Mutating a minibinder against bacterial Nudix hydrolase 1

Target, Nudix hydrolase 1: MENTVLISKRPKVGIGVLVVRDGQLLLGERIYAHGSGTWCPPGGHLEFGESPSECAARELEEETGLIATDIVSGPWTNDFFEVEEKHYVTLFMFVRDFRGTPKVTEPEKCSSWRWFDFDDLPHPLFLSLSHLLETSPLESLTSNYLL

Starting binder, 70 residues: MSWEEQLRDAYERLLKSERQFRAAVAAGDEKMAFIFAVRILLYKQRIARIIDENPGGLRKLEELVRELGQ

A model of the two together, with the target as the first chain:
Amino acid sequence: MENTVLISKRPKVGIGVLVVRDGQLLLGERIYAHGSGTWCPPGGHLEFGESPSECAARELEEETGLIATDIVSGPWTNDFFEVEEKHYVTLFMFVRDFRGTPKVTEPEKCSSWRWFDFDDLPHPLFLSLSHLLETSPLESLTSNYLL
Amino acid sequence: MSWEEQLRDAYERLLKSERQFRAAVAAGDEKMAFIFAVRILLYKQRIARIIDENPGGLRKLEELVRELGQ
Repeated sequence: MENTVLISKRPKVGIGVLVVRDGQLLLGERIYAHGSGTWCPPGGHLEFGESPSECAARELEEETGLIATDIVSGPWTNDFFEVEEKHYVTLFMFVRDFRGTPKVTEPEKCSSWRWFDFDDLPHPLFLSLSHLLETSPLESLTSNYLL
Repeated sequence: MSWEEQLRDAYERLLKSERQFRAAVAAGDEKMAFIFAVRILLYKQRIARIIDENPGGLRKLEELVRELGQ
């Protein structure tokens, strides 16, 4: 009883996977759960015993088929979804190099994957990504990790 | 979009970013100058990738440079 209440009242840790290529970001059209109807990076829950980099690689492959070959830590956001009463701390991980071409592997969750220029992102964005970008443009965030 | 169209788009974005960079420097706007400098780098990388991936890419770039005056 007590442990169940603590789990339901604690934030979850999410991983947002920012796959970047030559001034473009990979986003998918989310069609399930909270944030349905928004453009969202690959990602998911950090699992017990998993590092953020391991989670980023796993979620990226599961959702797109891409194999990350260069992952670096990025910033984090604190995201409260008021209507759904969900609270996430989202760790963003940059994937700067990868193999493969994005595929829709989970069509019940995501309808497409597309590359968007940093200065022409689609709307609406998933809440955590919107929060991240409120303080810094993608160019600034990625410049610390370019080459 | 064809690779030729992607190359033209990337080159046009490069030229625009170079103009924006110069304007930001002239205005003393260091934040925006940095952002445009990063964009210039990224568009150059995109151009290089497209050329590497497509036979005839360098020749197409030479055409665009002559056409667009850079």

All structures and binding effects were predicted in silico, and none was measured.

1. The first round combined V38→T, L42→Y and R49→S in the binder's second helix. V38 had rested against target E139, L42 against target D22, G23 and F118, and R49 had formed a salt bridge with target D22. Against the baseline, the starting design, the mutant likely lost heavily on binding. No reliable pose emerged, so the responsible mutation was unclear.

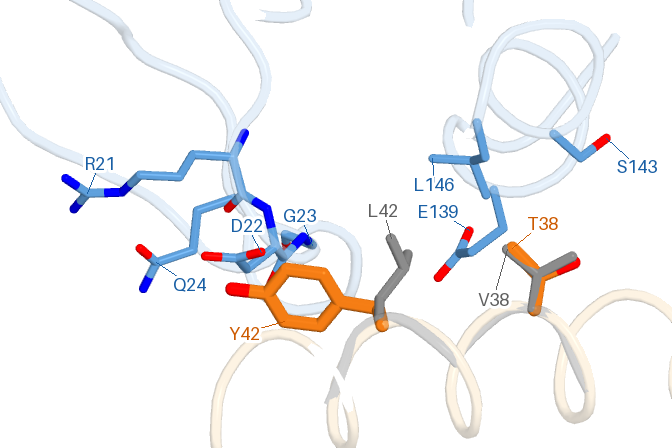
L42→Y and V38→T overlaid on the baseline pose near target D22, G23 and E139, with old side chains gray, new ones orange and target residues blue. Throughout, dashed lines are the polar contacts of just the one model drawn; the discussion ignores those that don't recur across predictions.

2. V38→T and L42→Y were repeated, with R49 and its bridge to target D22 left alone. Predicted binding was sharply diminished, again without a dependable pose. The pair was therefore damaging even without R49→S. Threonine may have been too polar for its site, or tyrosine too bulky.

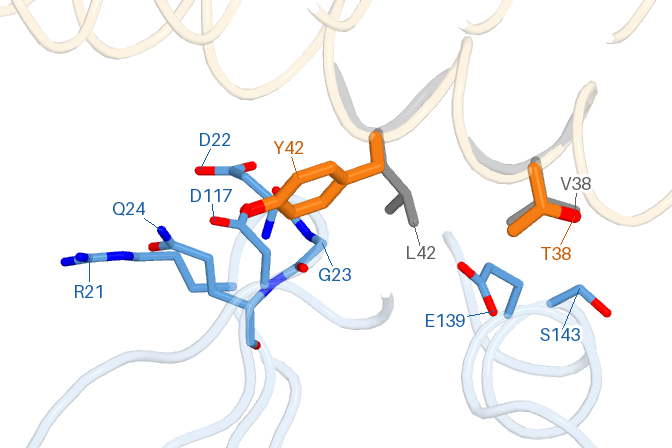
L42→Y and V38→T overlaid on the baseline pose near target D22, G23 and E139.

3. L41→Y was paired with R46→H. L41 had only grazed target L146, whereas R46 had hydrogen-bonded to the target's D22 backbone, packed against Q24 and formed a salt bridge with D117. In silico, this looked like a major downgrade. The complex could not be modelled reliably, but a short, mostly neutral histidine seemed unlikely to replace those arginine contacts.

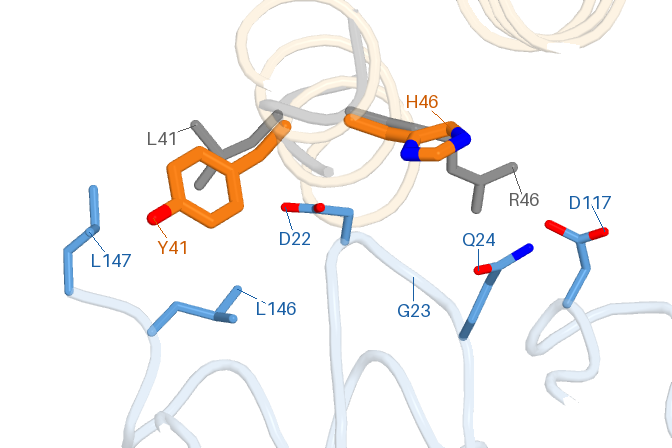
R46→H and L41→Y overlaid on the baseline pose near target D22, D117 and L146.

4. Next came R13→M, R39→Q and L42→A. R13, in the first helix, had bridged to target D117 and D119, R39 to target D119 and E139, and L42 had sat against target G23 and F118. The mutations greatly weakened predicted binding and left the pose uncertain. Removing two positive charges from an acidic surface while shrinking a packing residue plausibly cost too much.

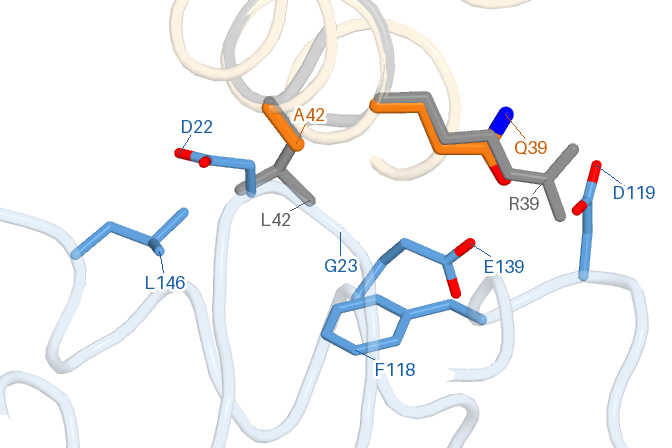
L42→A and R39→Q overlaid on the baseline pose near target F118, D119 and E139.

5. R13→H and R46→F replaced both arginines that had paired with target D117. The mutant likely lost to the baseline by a wide margin. No convincing pose was found, perhaps because neither ring offered that aspartate a dependable positive charge.

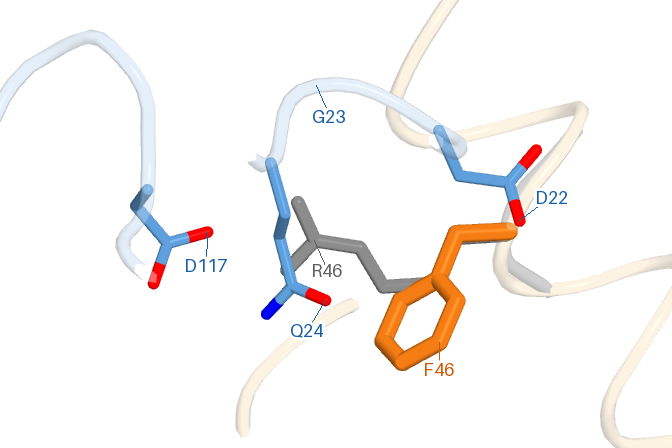
R46→F overlaid on the baseline pose near target D22, Q24 and D117.

6. R39→F was combined with Q45→R. R39 had bridged to target D119 and E139, and Q45 had only brushed target D22 and L147. Predicted binding was greatly enhanced, and this became the baseline. The pose shifted: F39 packed against target L146, R45 formed a salt bridge with target D22, and V38 moved from target E139 to T142 and L147. The new nonpolar packing, the added charge or both may have outweighed the lost bridges.

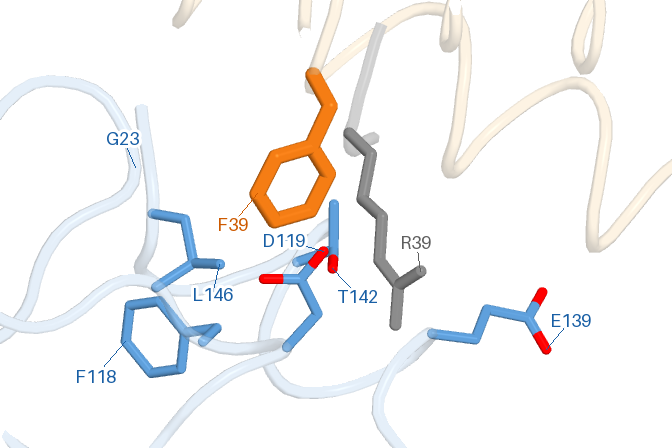
R39→F beside target D119, E139 and L146.

7. Y43→K and R49→D followed. Y43 had scarcely reached target D117, while R49 had bridged to target D22 despite lying near the target's positive R21. The computed result looked like a steep downgrade. K43 gained a bridge to target D119, but R13 lost its own and paired with target D120. D49 now placed a negative charge beside target D22, a plausible source of repulsion.

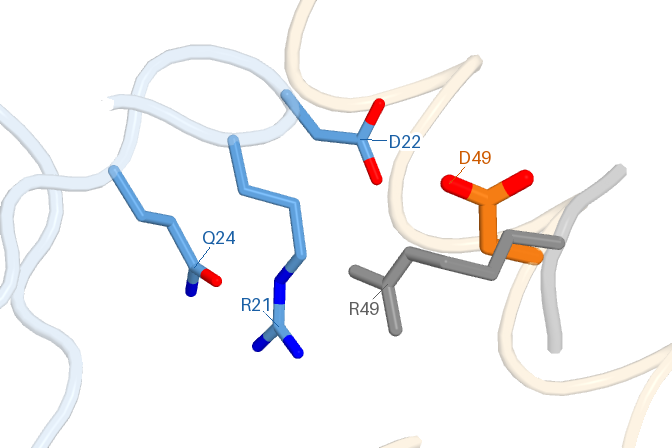
R49→D beside target R21, D22 and Q24.

8. F34→L and R45→K were tested together. F34 had lain against target S143, and R45 had paired with target D22. The two markedly weakened predicted binding. K45 kept the salt bridge, whereas L34 made no lasting contact, suggesting that the missing aromatic ring mattered more.

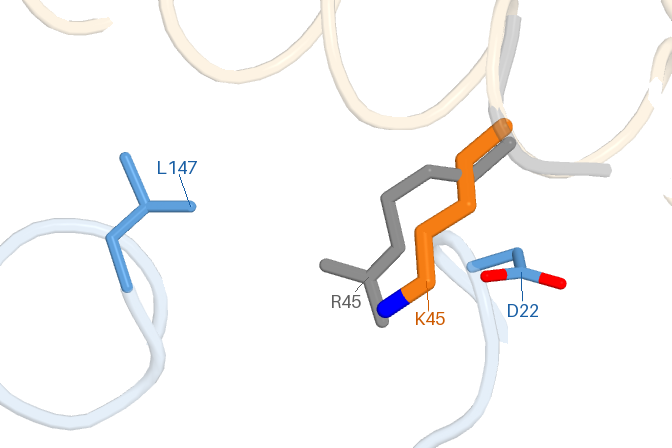
R45→K beside target D22 and L147.

9. R13→S accompanied F39→Y. R13 had bridged to target D117 and D119, and F39 had packed against target L146. Against the baseline, the pair likely lost badly, and no trustworthy pose remained. Serine could not replace the charge, though the added tyrosine hydroxyl may also have fitted poorly.

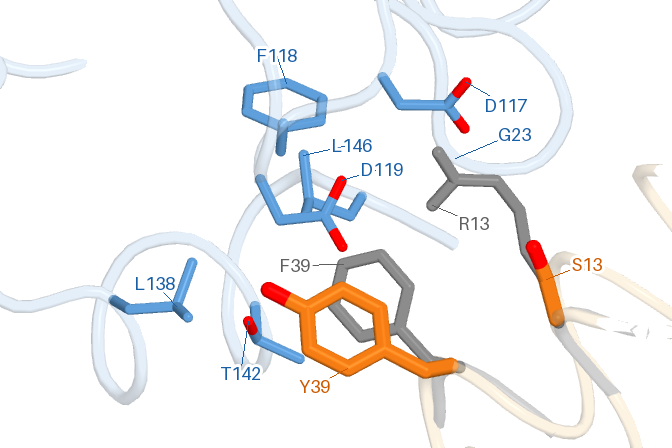
F39→Y and R13→S overlaid on the baseline pose near target D117, D119 and L146.

10. This round made I35→S, V38→L and R45→F. I35 had touched target L138 and E139, V38 had touched target T142 and L147, and R45 had bridged to target D22. Modelled binding was strongly diminished, with no secure pose. Lost packing at 35, crowding at 38 and lost charge at 45 were all possible causes.

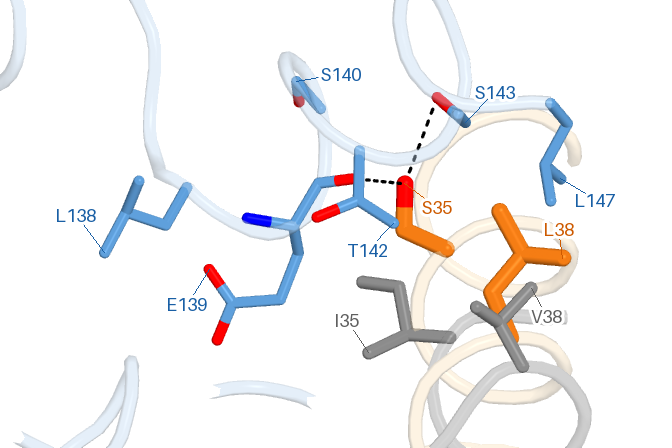
V38→L and I35→S beside target L138, E139, T142 and L147.

11. K31→R and L41→K were joined by the reversion F39→R. K31 had rested on target E139, F39 on target L146, and L41 had held no persistent contact. In silico, this looked like an upgrade, and it became the baseline. The pose shifted again. R39 recovered its bridges to target D119 and E139, K41 packed against target L147, and F34 added target S140, while R31 made no stable contact. The restored bridges may have helped, although no mutation was isolated. Phenylalanine at 39 was evidently dispensable in this combination.

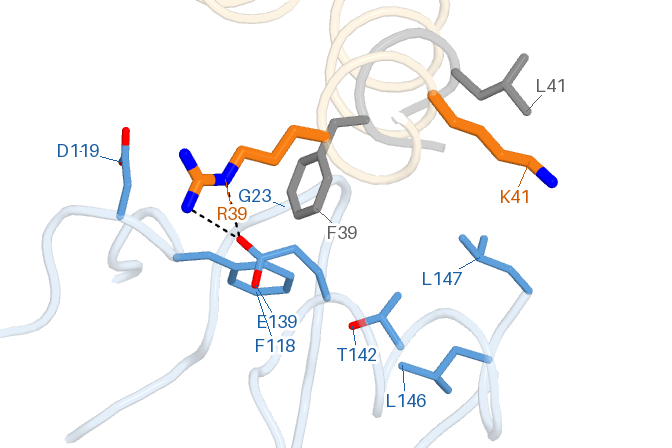
F39→R and L41→K beside target D119, E139, L146 and L147.

12. R13→K, F34→Y and L42→V came next. R13 had bridged to target D117 and D119, F34 had covered target S140 and S143, and L42 now sat among target D22, G23, F118, T142 and L147. Though conservative, the mutations severely weakened predicted binding and left the pose unresolved. Exact reach and shape may have mattered as much as chemical class.

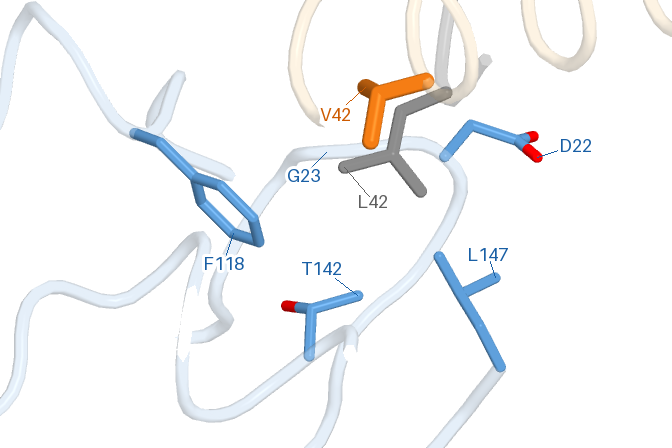
L42→V beside target G23, F118, T142 and L147.

13. R39→L, L42→F and Y43→F were combined. R39 had paired with target D119 and E139, L42 had filled the site beside target F118, and Y43 had skimmed target D117 and D119. The mutant likely fell far short of the baseline and gave no credible pose. Since an uncharged residue at 39 had worked in round 6, crowding by F42 was an appealing but unproven explanation.

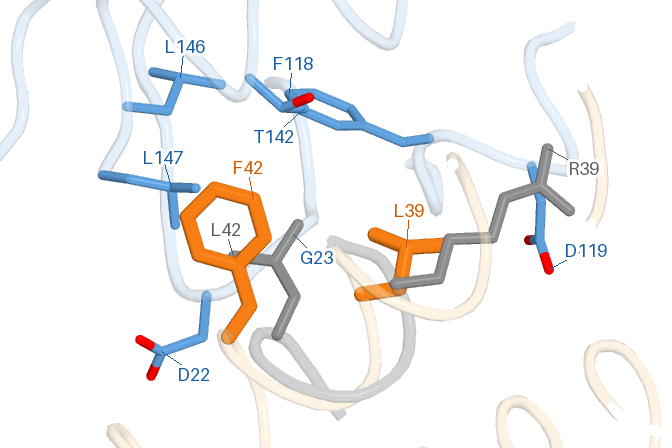
L42→F and R39→L beside target F118, D119 and L146.

14. F34→V, R39→K and L42→E altered the residues that had met the target's S140 and S143, its D119 and E139, and its D22 and F118, respectively. Predicted binding was much diminished, without a reliable pose. Glutamate probably suited neither the nonpolar neighbors of position 42 nor the nearby target D22, and valine offered less surface than phenylalanine.

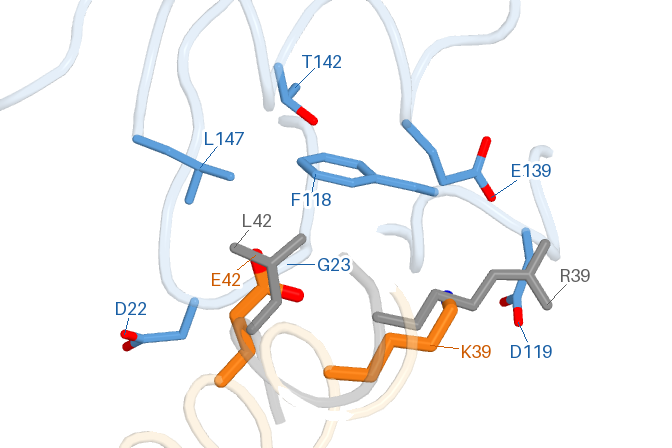
L42→E and R39→K beside target D22, F118, D119 and E139.

15. I35→Q was paired with R45→H. I35 had packed against target P137 and E139, while R45 in this baseline only brushed target D22 and L147. The prediction pointed to a large downgrade. Q35 kept both neighbors, H45 still grazed target D22, and F34 lost target S140. These small contact changes did not explain so large a drop.

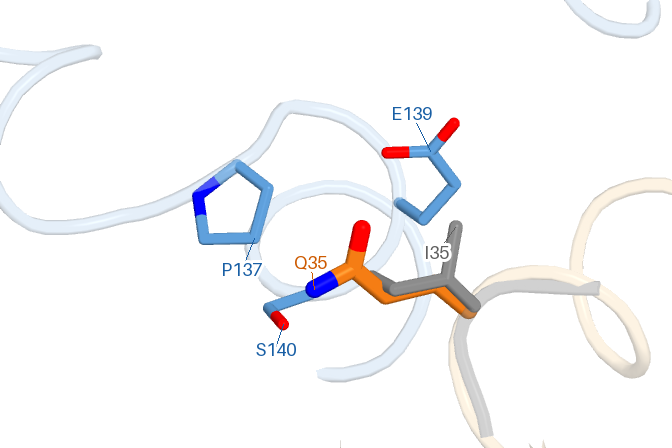
I35→Q beside target P137, E139 and S140.

16. R13→E, K41→E and Y43→E introduced three acids. R13 had bridged to target D117 and D119, Y43 had lain at their edge, and K41 had touched target L147. The mutations drastically weakened predicted binding, and no pose could be trusted. Repulsion from the target's aspartates was the likely reason.

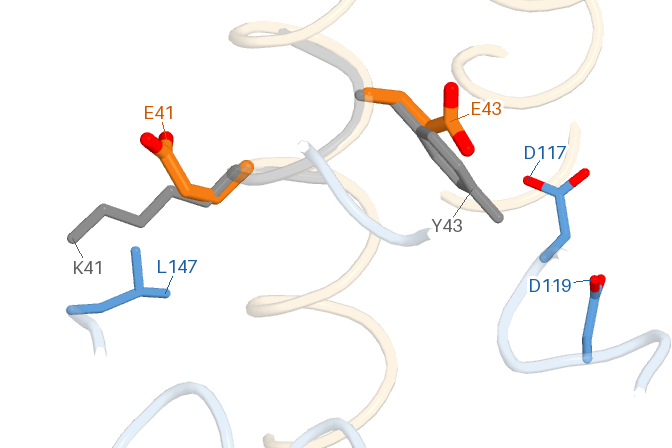
K41→E and Y43→E overlaid on the baseline pose near target D117, D119 and L147.

17. V38→N and R49→H replaced a valine that had packed against target E139 and an arginine that had bridged to target D22. Against the baseline, the mutant likely lost by a large margin. Its pose was uncertain. Asparagine is polar and a poor helix former, and histidine probably could not sustain the bridge.

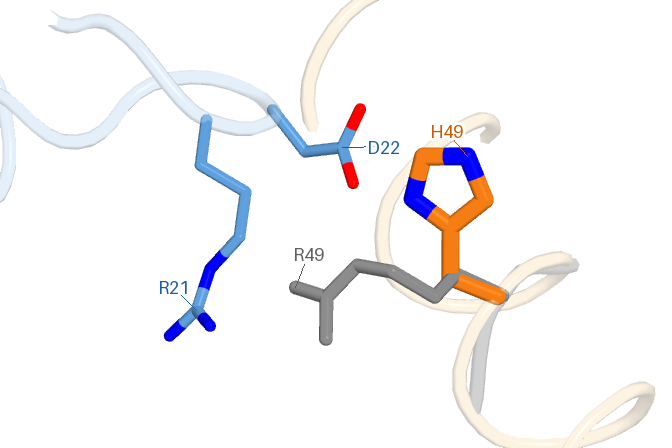
R49→H overlaid on the baseline pose near target R21 and D22.

18. F34→K was combined with K41→G. F34 had lain across target S140 and S143, and K41 against target L147. Computed binding was greatly diminished. Neither replacement held a contact, and L42 also lost target L147. As in round 8, a nonaromatic residue at 34 apparently failed to cover the serine surface, and glycine may have loosened the helix.

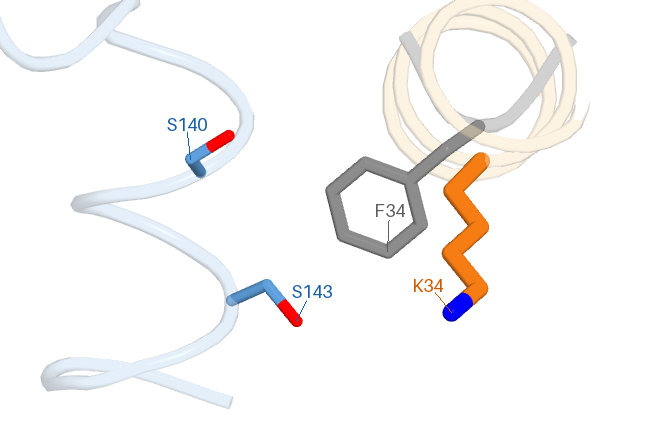
F34→K beside target S140 and S143.

The best design came from round 11 and differed from the start by K31→R, L41→K and Q45→R. It had a confidently modelled interface and was predicted to bind far better than the starting binder.

Final binder: MSWEEQLRDAYERLLKSERQFRAAVAAGDERMAFIFAVRIKLYKRRIARIIDENPGGLRKLEELVRELGQ

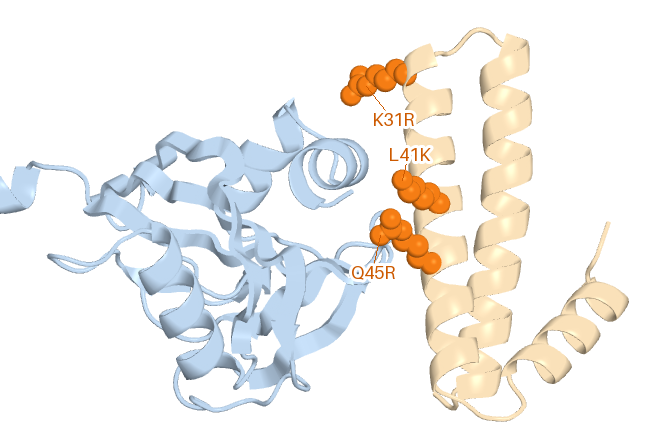
The final complex, with the target pale blue, the binder pale orange and side chains that differ from the start as orange spheres.

Overall, the predictions favored positive charges around a closely fitted nonpolar strip. Binder R13, R39, R46 and R49 paired with the target's acidic D22, D117, D119 and E139, although phenylalanine also served at 39. The strip comprised aromatic F34 on target S140 and S143, aliphatic I35 and V38 around target P137 and E139, and L42 between target G23, F118 and L147, with K41 alongside. Arginine at 45 was present in both improved designs, despite its slight final contact.

The predictions disfavored acids facing the target's aspartates, loss of arginine at 13, 46 or 49, polar residues at 35 or 38, and every replacement tried for F34 or L42. Because mutations always came in groups, these preferences remained inferences about individual positions.